# Fitting an antibody to an aromatic patch with a charged rim

This site on a thioredoxin family protein from *Lactiplantibacillus plantarum* poses a mixed chemical problem. Its aromatic rings need a nonpolar cover, while the positive charges beside them need water or polar partners. The binder, an antibody Fv, has to accommodate both. All structures and binding effects described here, however plausible, are computed rather than measured.

Target: MRQRLSKKTPAVLLFYQLGCRDCRQIAPQVLRSEFKNYFSQTLQIVNINTQKAENRRYLTQFKVTQTPTLIRYDHGQVTRYQGTNLTKIKHLLTEN

Starting design: VH: QITLKESGPTLVKPTQTLTLTCTVSGFSLTERSVHWIRQPPGKALEWLGVIFYDGRKLYNAAFMSRLTITKDNSKNQVVLTMNNMDPVDTATYYCARQLSGDIALAYWGQGTLVTVSS VL: DIQMTQSPSSLSASVGDRVTITCKASQDIDDNLAWYQQKPGKAPKLLIYDASKRATGVPDRFSGSGYGTDFTFTISSLQPEDIATYFCQQYDIPSFTFGQGTKLEIK

A model of the two together, with the target as the first chain:
Amino acid sequence: MRQRLSKKTPAVLLFYQLGCRDCRQIAPQVLRSEFKNYFSQTLQIVNINTQKAENRRYLTQFKVTQTPTLIRYDHGQVTRYQGTNLTKIKHLLTEN
Amino acid sequence: QITLKESGPTLVKPTQTLTLTCTVSGFSLTERSVHWIRQPPGKALEWLGVIFYDGRKLYNAAFMSRLTITKDNSKNQVVLTMNNMDPVDTATYYCARQLSGDIALAYWGQGTLVTVSS
Amino acid sequence: DIQMTQSPSSLSASVGDRVTITCKASQDIDDNLAWYQQKPGKAPKLLIYDASKRATGVPDRFSGSGYGTDFTFTISSLQPEDIATYFCQQYDIPSFTFGQGTKLEIK
Repeated sequence: MRQRLSKKTPAVLLFYQLGCRDCRQIAPQVLRSEFKNYFSQTLQIVNINTQKAENRRYLTQFKVTQTPTLIRYDHGQVTRYQGTNLTKIKHLLTEN
Repeated sequence: QITLKESGPTLVKPTQTLTLTCTVSGFSLTERSVHWIRQPPGKALEWLGVIFYDGRKLYNAAFMSRLTITKDNSKNQVVLTMNNMDPVDTATYYCARQLSGDIALAYWGQGTLVTVSS
Repeated sequence: DIQMTQSPSSLSASVGDRVTITCKASQDIDDNLAWYQQKPGKAPKLLIYDASKRATGVPDRFSGSGYGTDFTFTISSLQPEDIATYFCQQYDIPSFTFGQGTKLEIK
């Protein structure tokens, strides 16, 4: 997490780990959404590898126990989703 | 009002290098990406590449060995350079800008026909 | 590269007819598909993006649907000014490929 998050721009924290079957299942949708966001820069997406030691504090802070987990911060609202439903994941990774 | 306009030579000899300039207005090249597309007479459109707002580039693999896209943010200019032109490269060349928040191409230049012949 | 195949390659219809054009992708592109109108000697005009969303200023008679590999573009009631060639384009994976086009004529 080296990029500073804007307070006014929606943000999504995406918790994942390598070798996770569920993470692999959603990866095509995540990559599509991140690619479109690269063109627009309207959503701040932070990918957090839960296997890295420097990220352990975020697991505790955000109470993440399973991967994949998405946490969206959008104008004071917080939406949390853990699972593999592609429609829900696409919605969370899309500017609305 | 968002506009794009292609300029450059309309006739090029085989083996020569084509240089086209896209002059933009109504938006900043530091905020939006610009694409190049061409259309051979009577044929489908071909996407050539994009230069992103941050200066990164993606090229169509079929053209990447001879294609370069550059820009000058302060002059509002995007430049296409294509080496080793061949008669099959005869086409109308367009620059275009995408929608805000999407990749679909909403704003197009009028296009410039480039003929490659001996 | 993802191939985009349009059907039909040409179409003749009467004013007031419902016109349907299809586009098939060689692999799943989600909803990352646009439809363009191109009149002779003019640049393409964006009509539909993300498979089903109308661009600003595009009349309601133009619509799109589809997801994955099979996409449909519809003109609900053909008007004389709709004579053009129509193209789909995918933008899921570079290169952002176009269909070969459908030439629409009025009977």

Numbering is sequential along each chain, not an antibody scheme. At the start, heavy-chain V50, F52 and I103 and light-chain F96 help cover the target's helical aromatic patch of F35, Y38 and F39. Aspartates, mostly from the light chain, pair with target R32, K36 and K90.

## The rim of the aromatic patch

Heavy-chain Y53N versus the starting design: the predicted advantage goes to the starting design. In CDR-H2, Y53 rests against target Y38 and Q41, hydrogen-bonding to Q41 and the Y38 backbone. Asparagine is probably too small to do the same, although this candidate cannot be placed reliably on the target.

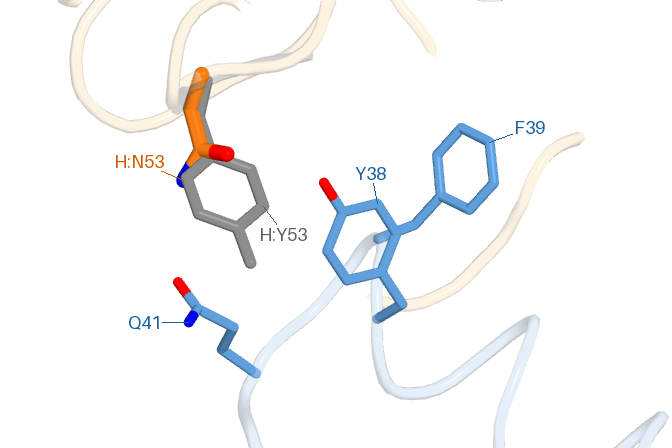
Heavy-chain Y53N laid onto the earlier design's pose, with the old side chain gray, the new one orange, and target Y38, F39 and Q41 blue. Dashes in these pictures mark polar contacts in a single prediction; the text goes by what most predictions agree on, which may be fewer bonds.

The light-chain Y91L candidate's affinity is estimated to be close to that of the starting design. This CDR-L3 tyrosine only grazes target F35 and K36, and leucine makes no lasting contact, so little seems to be at stake. Y91 stays.

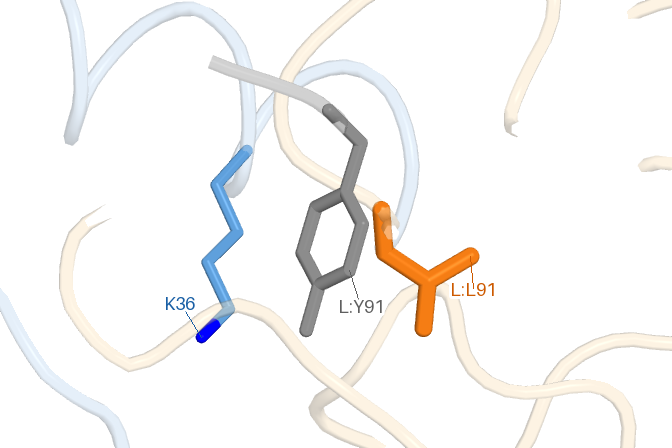
Light-chain Y91L with target K36.

After heavy-chain S33Y and G101L and light-chain N32W, predicted affinity is far lower, and all are dropped. Originally, S33 brushes target F39, G101 brushes target S40, and N32 hydrogen-bonds to target K36. The bulkier replacements may crowd the interface, but no dependable structure emerges and no single swap can be blamed.

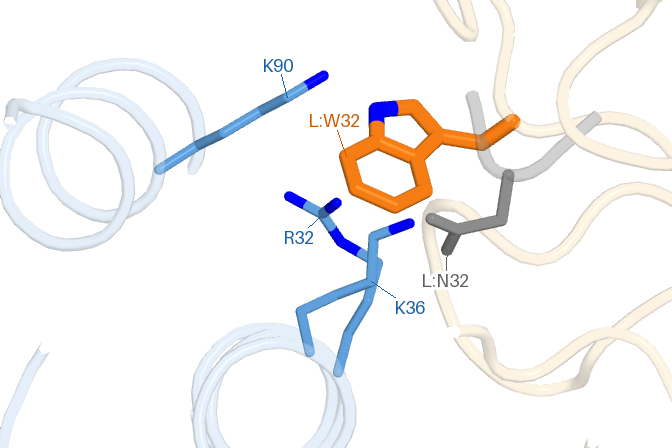
Light-chain N32W with target R32, K36 and K90.

## The CDR3 loops

With heavy-chain G101K included, the binder is expected to outbind the starting design. Glycine in CDR-H3 only skims target S40, whereas lysine also reaches lightly to target T42 and E95. Attraction to the negative E95 is a plausible reason for the gain. This candidate becomes the best design so far.

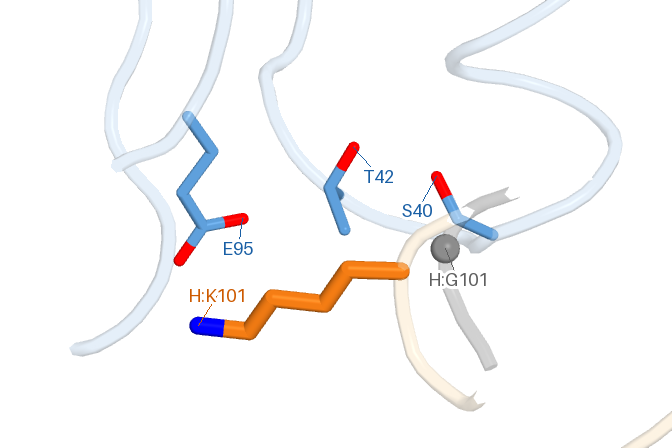
Heavy-chain G101K with target S40, T42 and E95.

It would seem that heavy-chain D102N leaves predicted affinity about where it was. The neutral amide gives up a salt bridge to target K36 and merely grazes S40. Other contacts may compensate: light-chain N32 settles against K36, and heavy-chain L58 meets target F39 as heavy-chain Q98 leaves it. The swap is not kept.

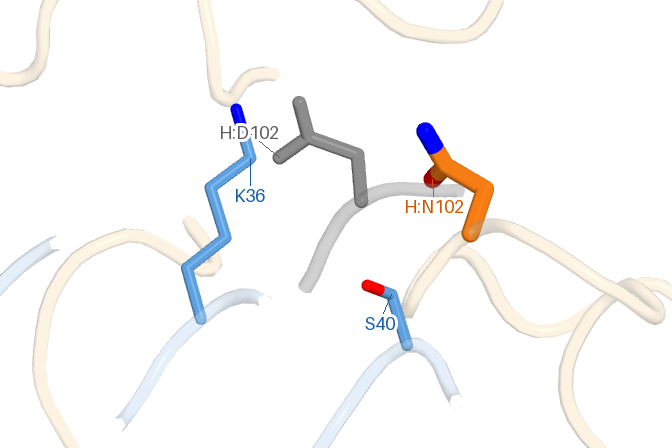
Heavy-chain D102N with target K36 and S40.

Light-chain I93G versus the best design so far: the modelled advantage stays with the existing design. I93 in CDR-L3 has no persistent target contact, and glycine just brushes target F35. Elsewhere, heavy-chain Y53 loses its hydrogen bond to the target Y38 backbone, and heavy-chain D102 loses its bridge to target K36. The effect looks indirect, perhaps arising from a more flexible loop.

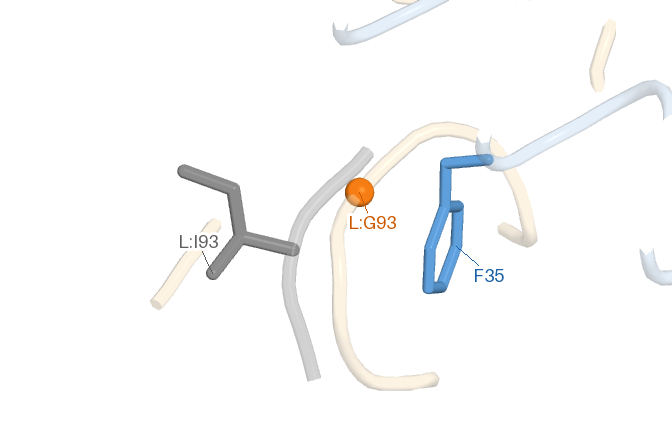
Light-chain I93G with target F35.

## Across the heavy-chain face

The heavy-chain E31S candidate's affinity is estimated to be near that of the best design so far. Glutamate in CDR-H1 hardly meets target Q41, while serine hydrogen-bonds to it through the backbone. Such a bond may simply replace one to water, yielding little net gain. E31 stays.

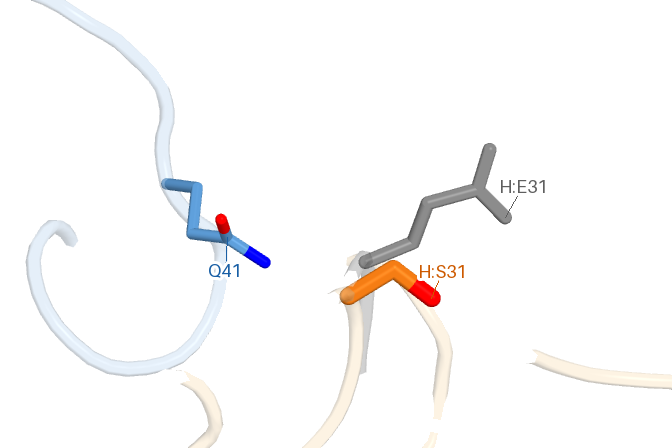
Heavy-chain E31S with target Q41.

After heavy-chain F52I, D54R and R56Y, computed affinity is far lower. The original CDR-H2 residues all lie against target Y38, with D54 also hydrogen-bonding to it and F52 also covering target F39. Changing shape and charge together probably dismantles this cradle, but the candidate's placement is too uncertain to show how. None is kept.

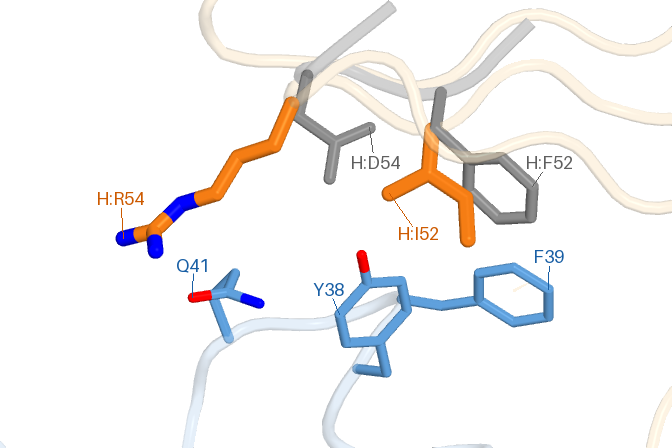
Heavy-chain F52I and D54R with target Y38, F39 and Q41.

With heavy-chain D102S included, the binder is expected to underperform the best design so far. Serine forfeits the bridge to target K36 and only skims S40. Asparagine loses that bridge without penalty, so charge alone cannot explain the drop. Here heavy-chain I103 also comes away from K36, which may contribute.

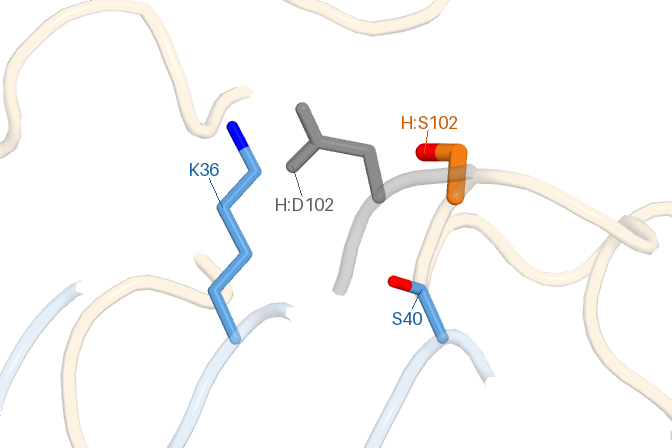
Heavy-chain D102S with target K36 and S40.

Heavy-chain F52V appears to leave predicted affinity about where it was. The smaller valine still touches target Y38 and F39. Around F39, heavy-chain L58 gains contact while heavy-chain H35 and Q98 lose it, suggesting an even trade. The swap is not adopted.

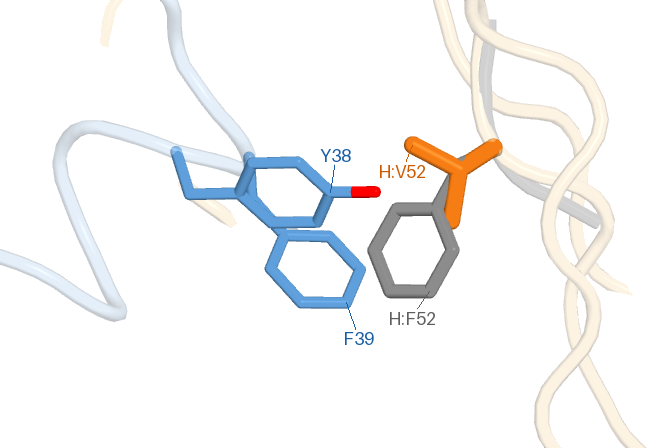
Heavy-chain F52V with target Y38 and F39.

## Around target F39

Heavy-chain S33N and D102A with light-chain I93G, versus the best design so far: the predicted advantage goes to the candidate, and all three swaps join G101K. Where S33 has no stable contact, N33 hydrogen-bonds to the target F39 backbone. A102 surrenders the bridge to target K36, but light-chain D31 now pairs with that lysine. G93 only grazes target F35.

The new backbone bond is an attractive explanation, especially as I93G alone is unfavorable. However, S33N is not tested by itself, so the credit belongs to the combination.

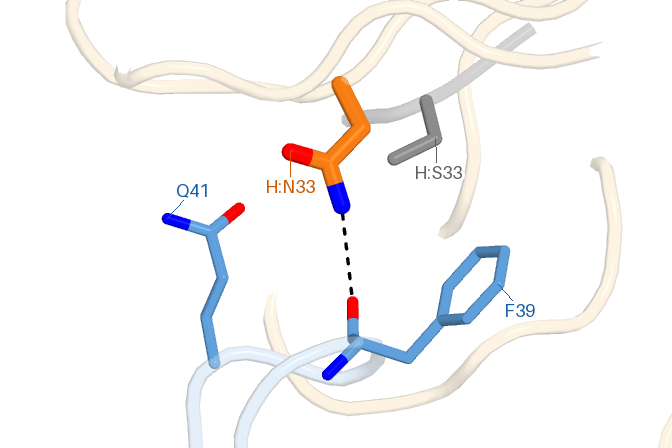
Heavy-chain S33N with target F39 and Q41.

The heavy-chain V50L candidate's affinity is estimated to be lower than that of the best design so far. Either side chain meets target F39, but with leucine, heavy-chain H35 leaves F39 and heavy-chain L58 moves from target F35 to F39. The extra bulk may disturb the packing by more than the light chain's added salt bridges to target K36 and K90 can repay. V50 stays.

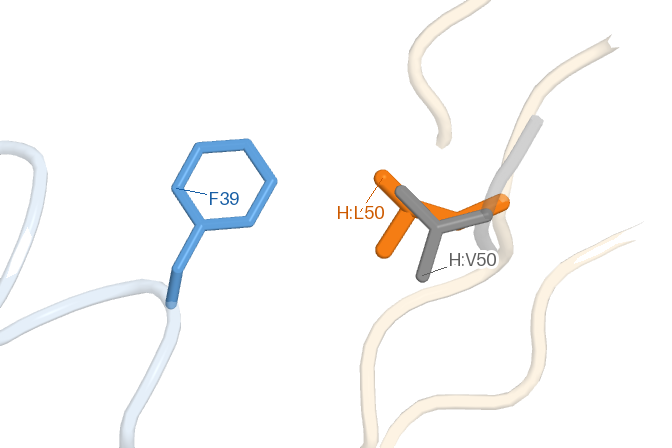
Heavy-chain V50L with target F39.

After heavy-chain F52L, modelled affinity is far lower, and the swap is discarded. Leucine still contacts target Y38 and F39, yet the binder shifts. Heavy-chain E31 loses its backbone bond to target Q41, while heavy-chain H35 and Y53 lose their packing against F39 and Y38, respectively. Being hydrophobic is apparently not enough at this position.

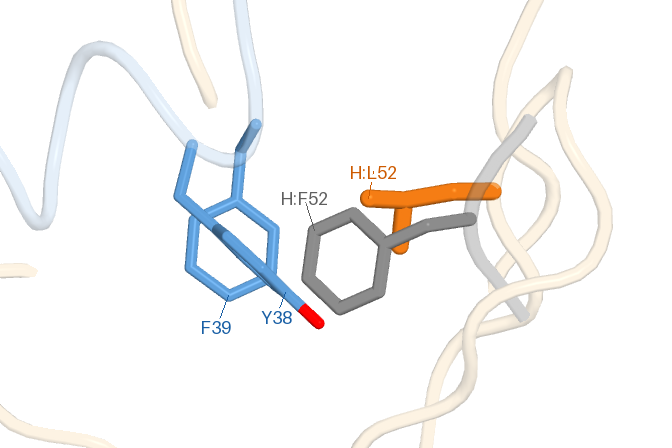
Heavy-chain F52L with target Y38 and F39.

As long as heavy-chain F52V and K101G and light-chain N32D are included together, the binder is expected to fall far short of the best design so far. In that design, F52 covers target Y38 and F39, K101 now lies along target T42 and forms a salt bridge with E95, and N32 rests on and hydrogen-bonds to target K36. Glycine removes the lysine's reach, and another aspartate may be repelled within the acidic CDR-L1. Without a trustworthy structure, both explanations remain guesses.

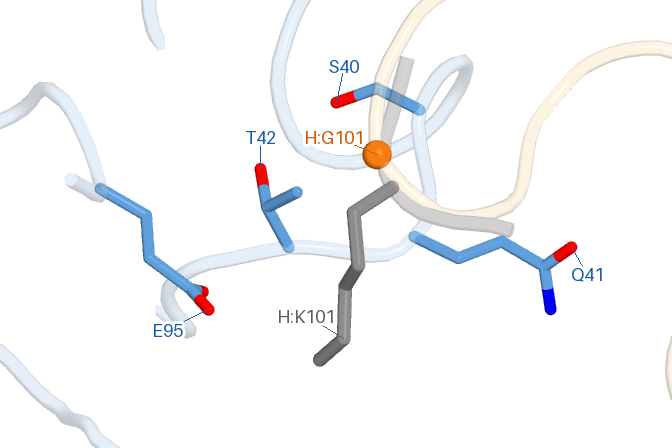
Heavy-chain K101G laid onto the earlier design's pose, with target S40, Q41, T42 and E95.

It would seem that heavy-chain F52V alone leaves predicted affinity higher, and it is kept. Valine maintains contact with target Y38 and F39. Heavy-chain L58 gains F39 as heavy-chain H35 releases it, and heavy-chain Y53 leaves Y38. These changes resemble those in the earlier tie and do not clearly explain the gain. The swap's value apparently depends on those adopted in between.

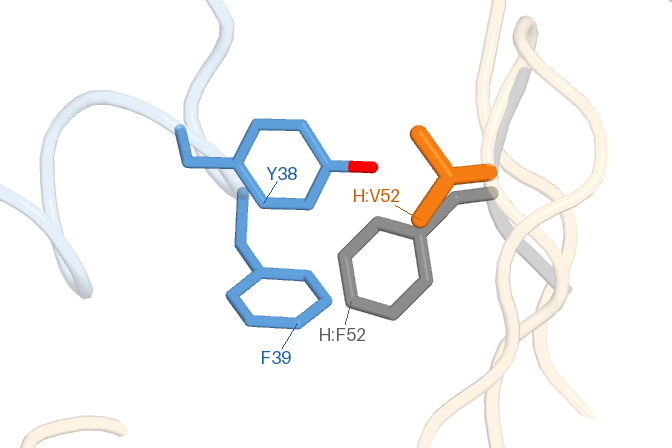
Heavy-chain F52V with target Y38 and F39.

## The whole interface

The best design overall carries heavy-chain S33N, F52V, G101K and D102A and light-chain I93G. It is predicted to bind far better than the start, with moderate confidence in the modelled interface.

Final design: VH: QITLKESGPTLVKPTQTLTLTCTVSGFSLTERNVHWIRQPPGKALEWLGVIVYDGRKLYNAAFMSRLTITKDNSKNQVVLTMNNMDPVDTATYYCARQLSKAIALAYWGQGTLVTVSS VL: DIQMTQSPSSLSASVGDRVTITCKASQDIDDNLAWYQQKPGKAPKLLIYDASKRATGVPDRFSGSGYGTDFTFTISSLQPEDIATYFCQQYDGPSFTFGQGTKLEIK

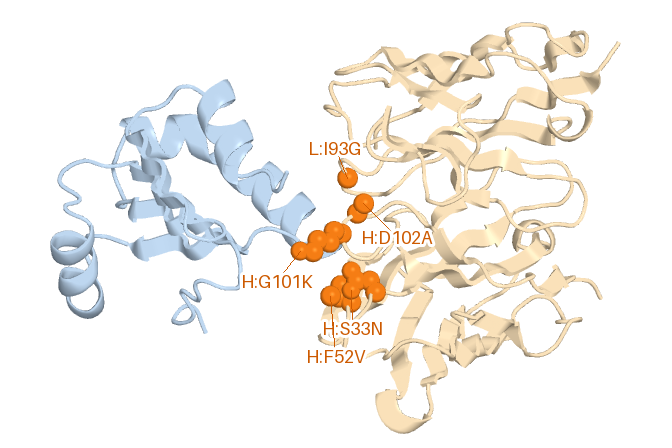
The final complex, with the target pale blue, the binder pale orange, and side chains that differ from the start as orange spheres.

Over the target's aromatic patch, the predictions favor a closely fitted nonpolar surface: compact valines at heavy-chain 50 and 52, supported by heavy-chain L58 and I103 and light-chain F96. Around it, they favor heavy-chain Y53 against target Q41 and a lysine at heavy-chain 101 reaching target E95. The preferred design also offers hydrogen bonds from heavy-chain N33 and Q98 to the target F39 backbone, and from heavy-chain D54 to target Y38.

For target R32, K36 and K90, the favored partners are acidic or polar, chiefly light-chain D28, D30, D31, N32 and D92. The heavy-chain D102 salt bridge is dispensable in some settings.

The predictions argue against leucine at heavy-chain 50 or 52, shrinking heavy-chain Y53 to asparagine, adding several bulky rim residues at once, and rebuilding the cradle around target Y38 wholesale. They also suggest retesting a swap once the rest of the design has changed.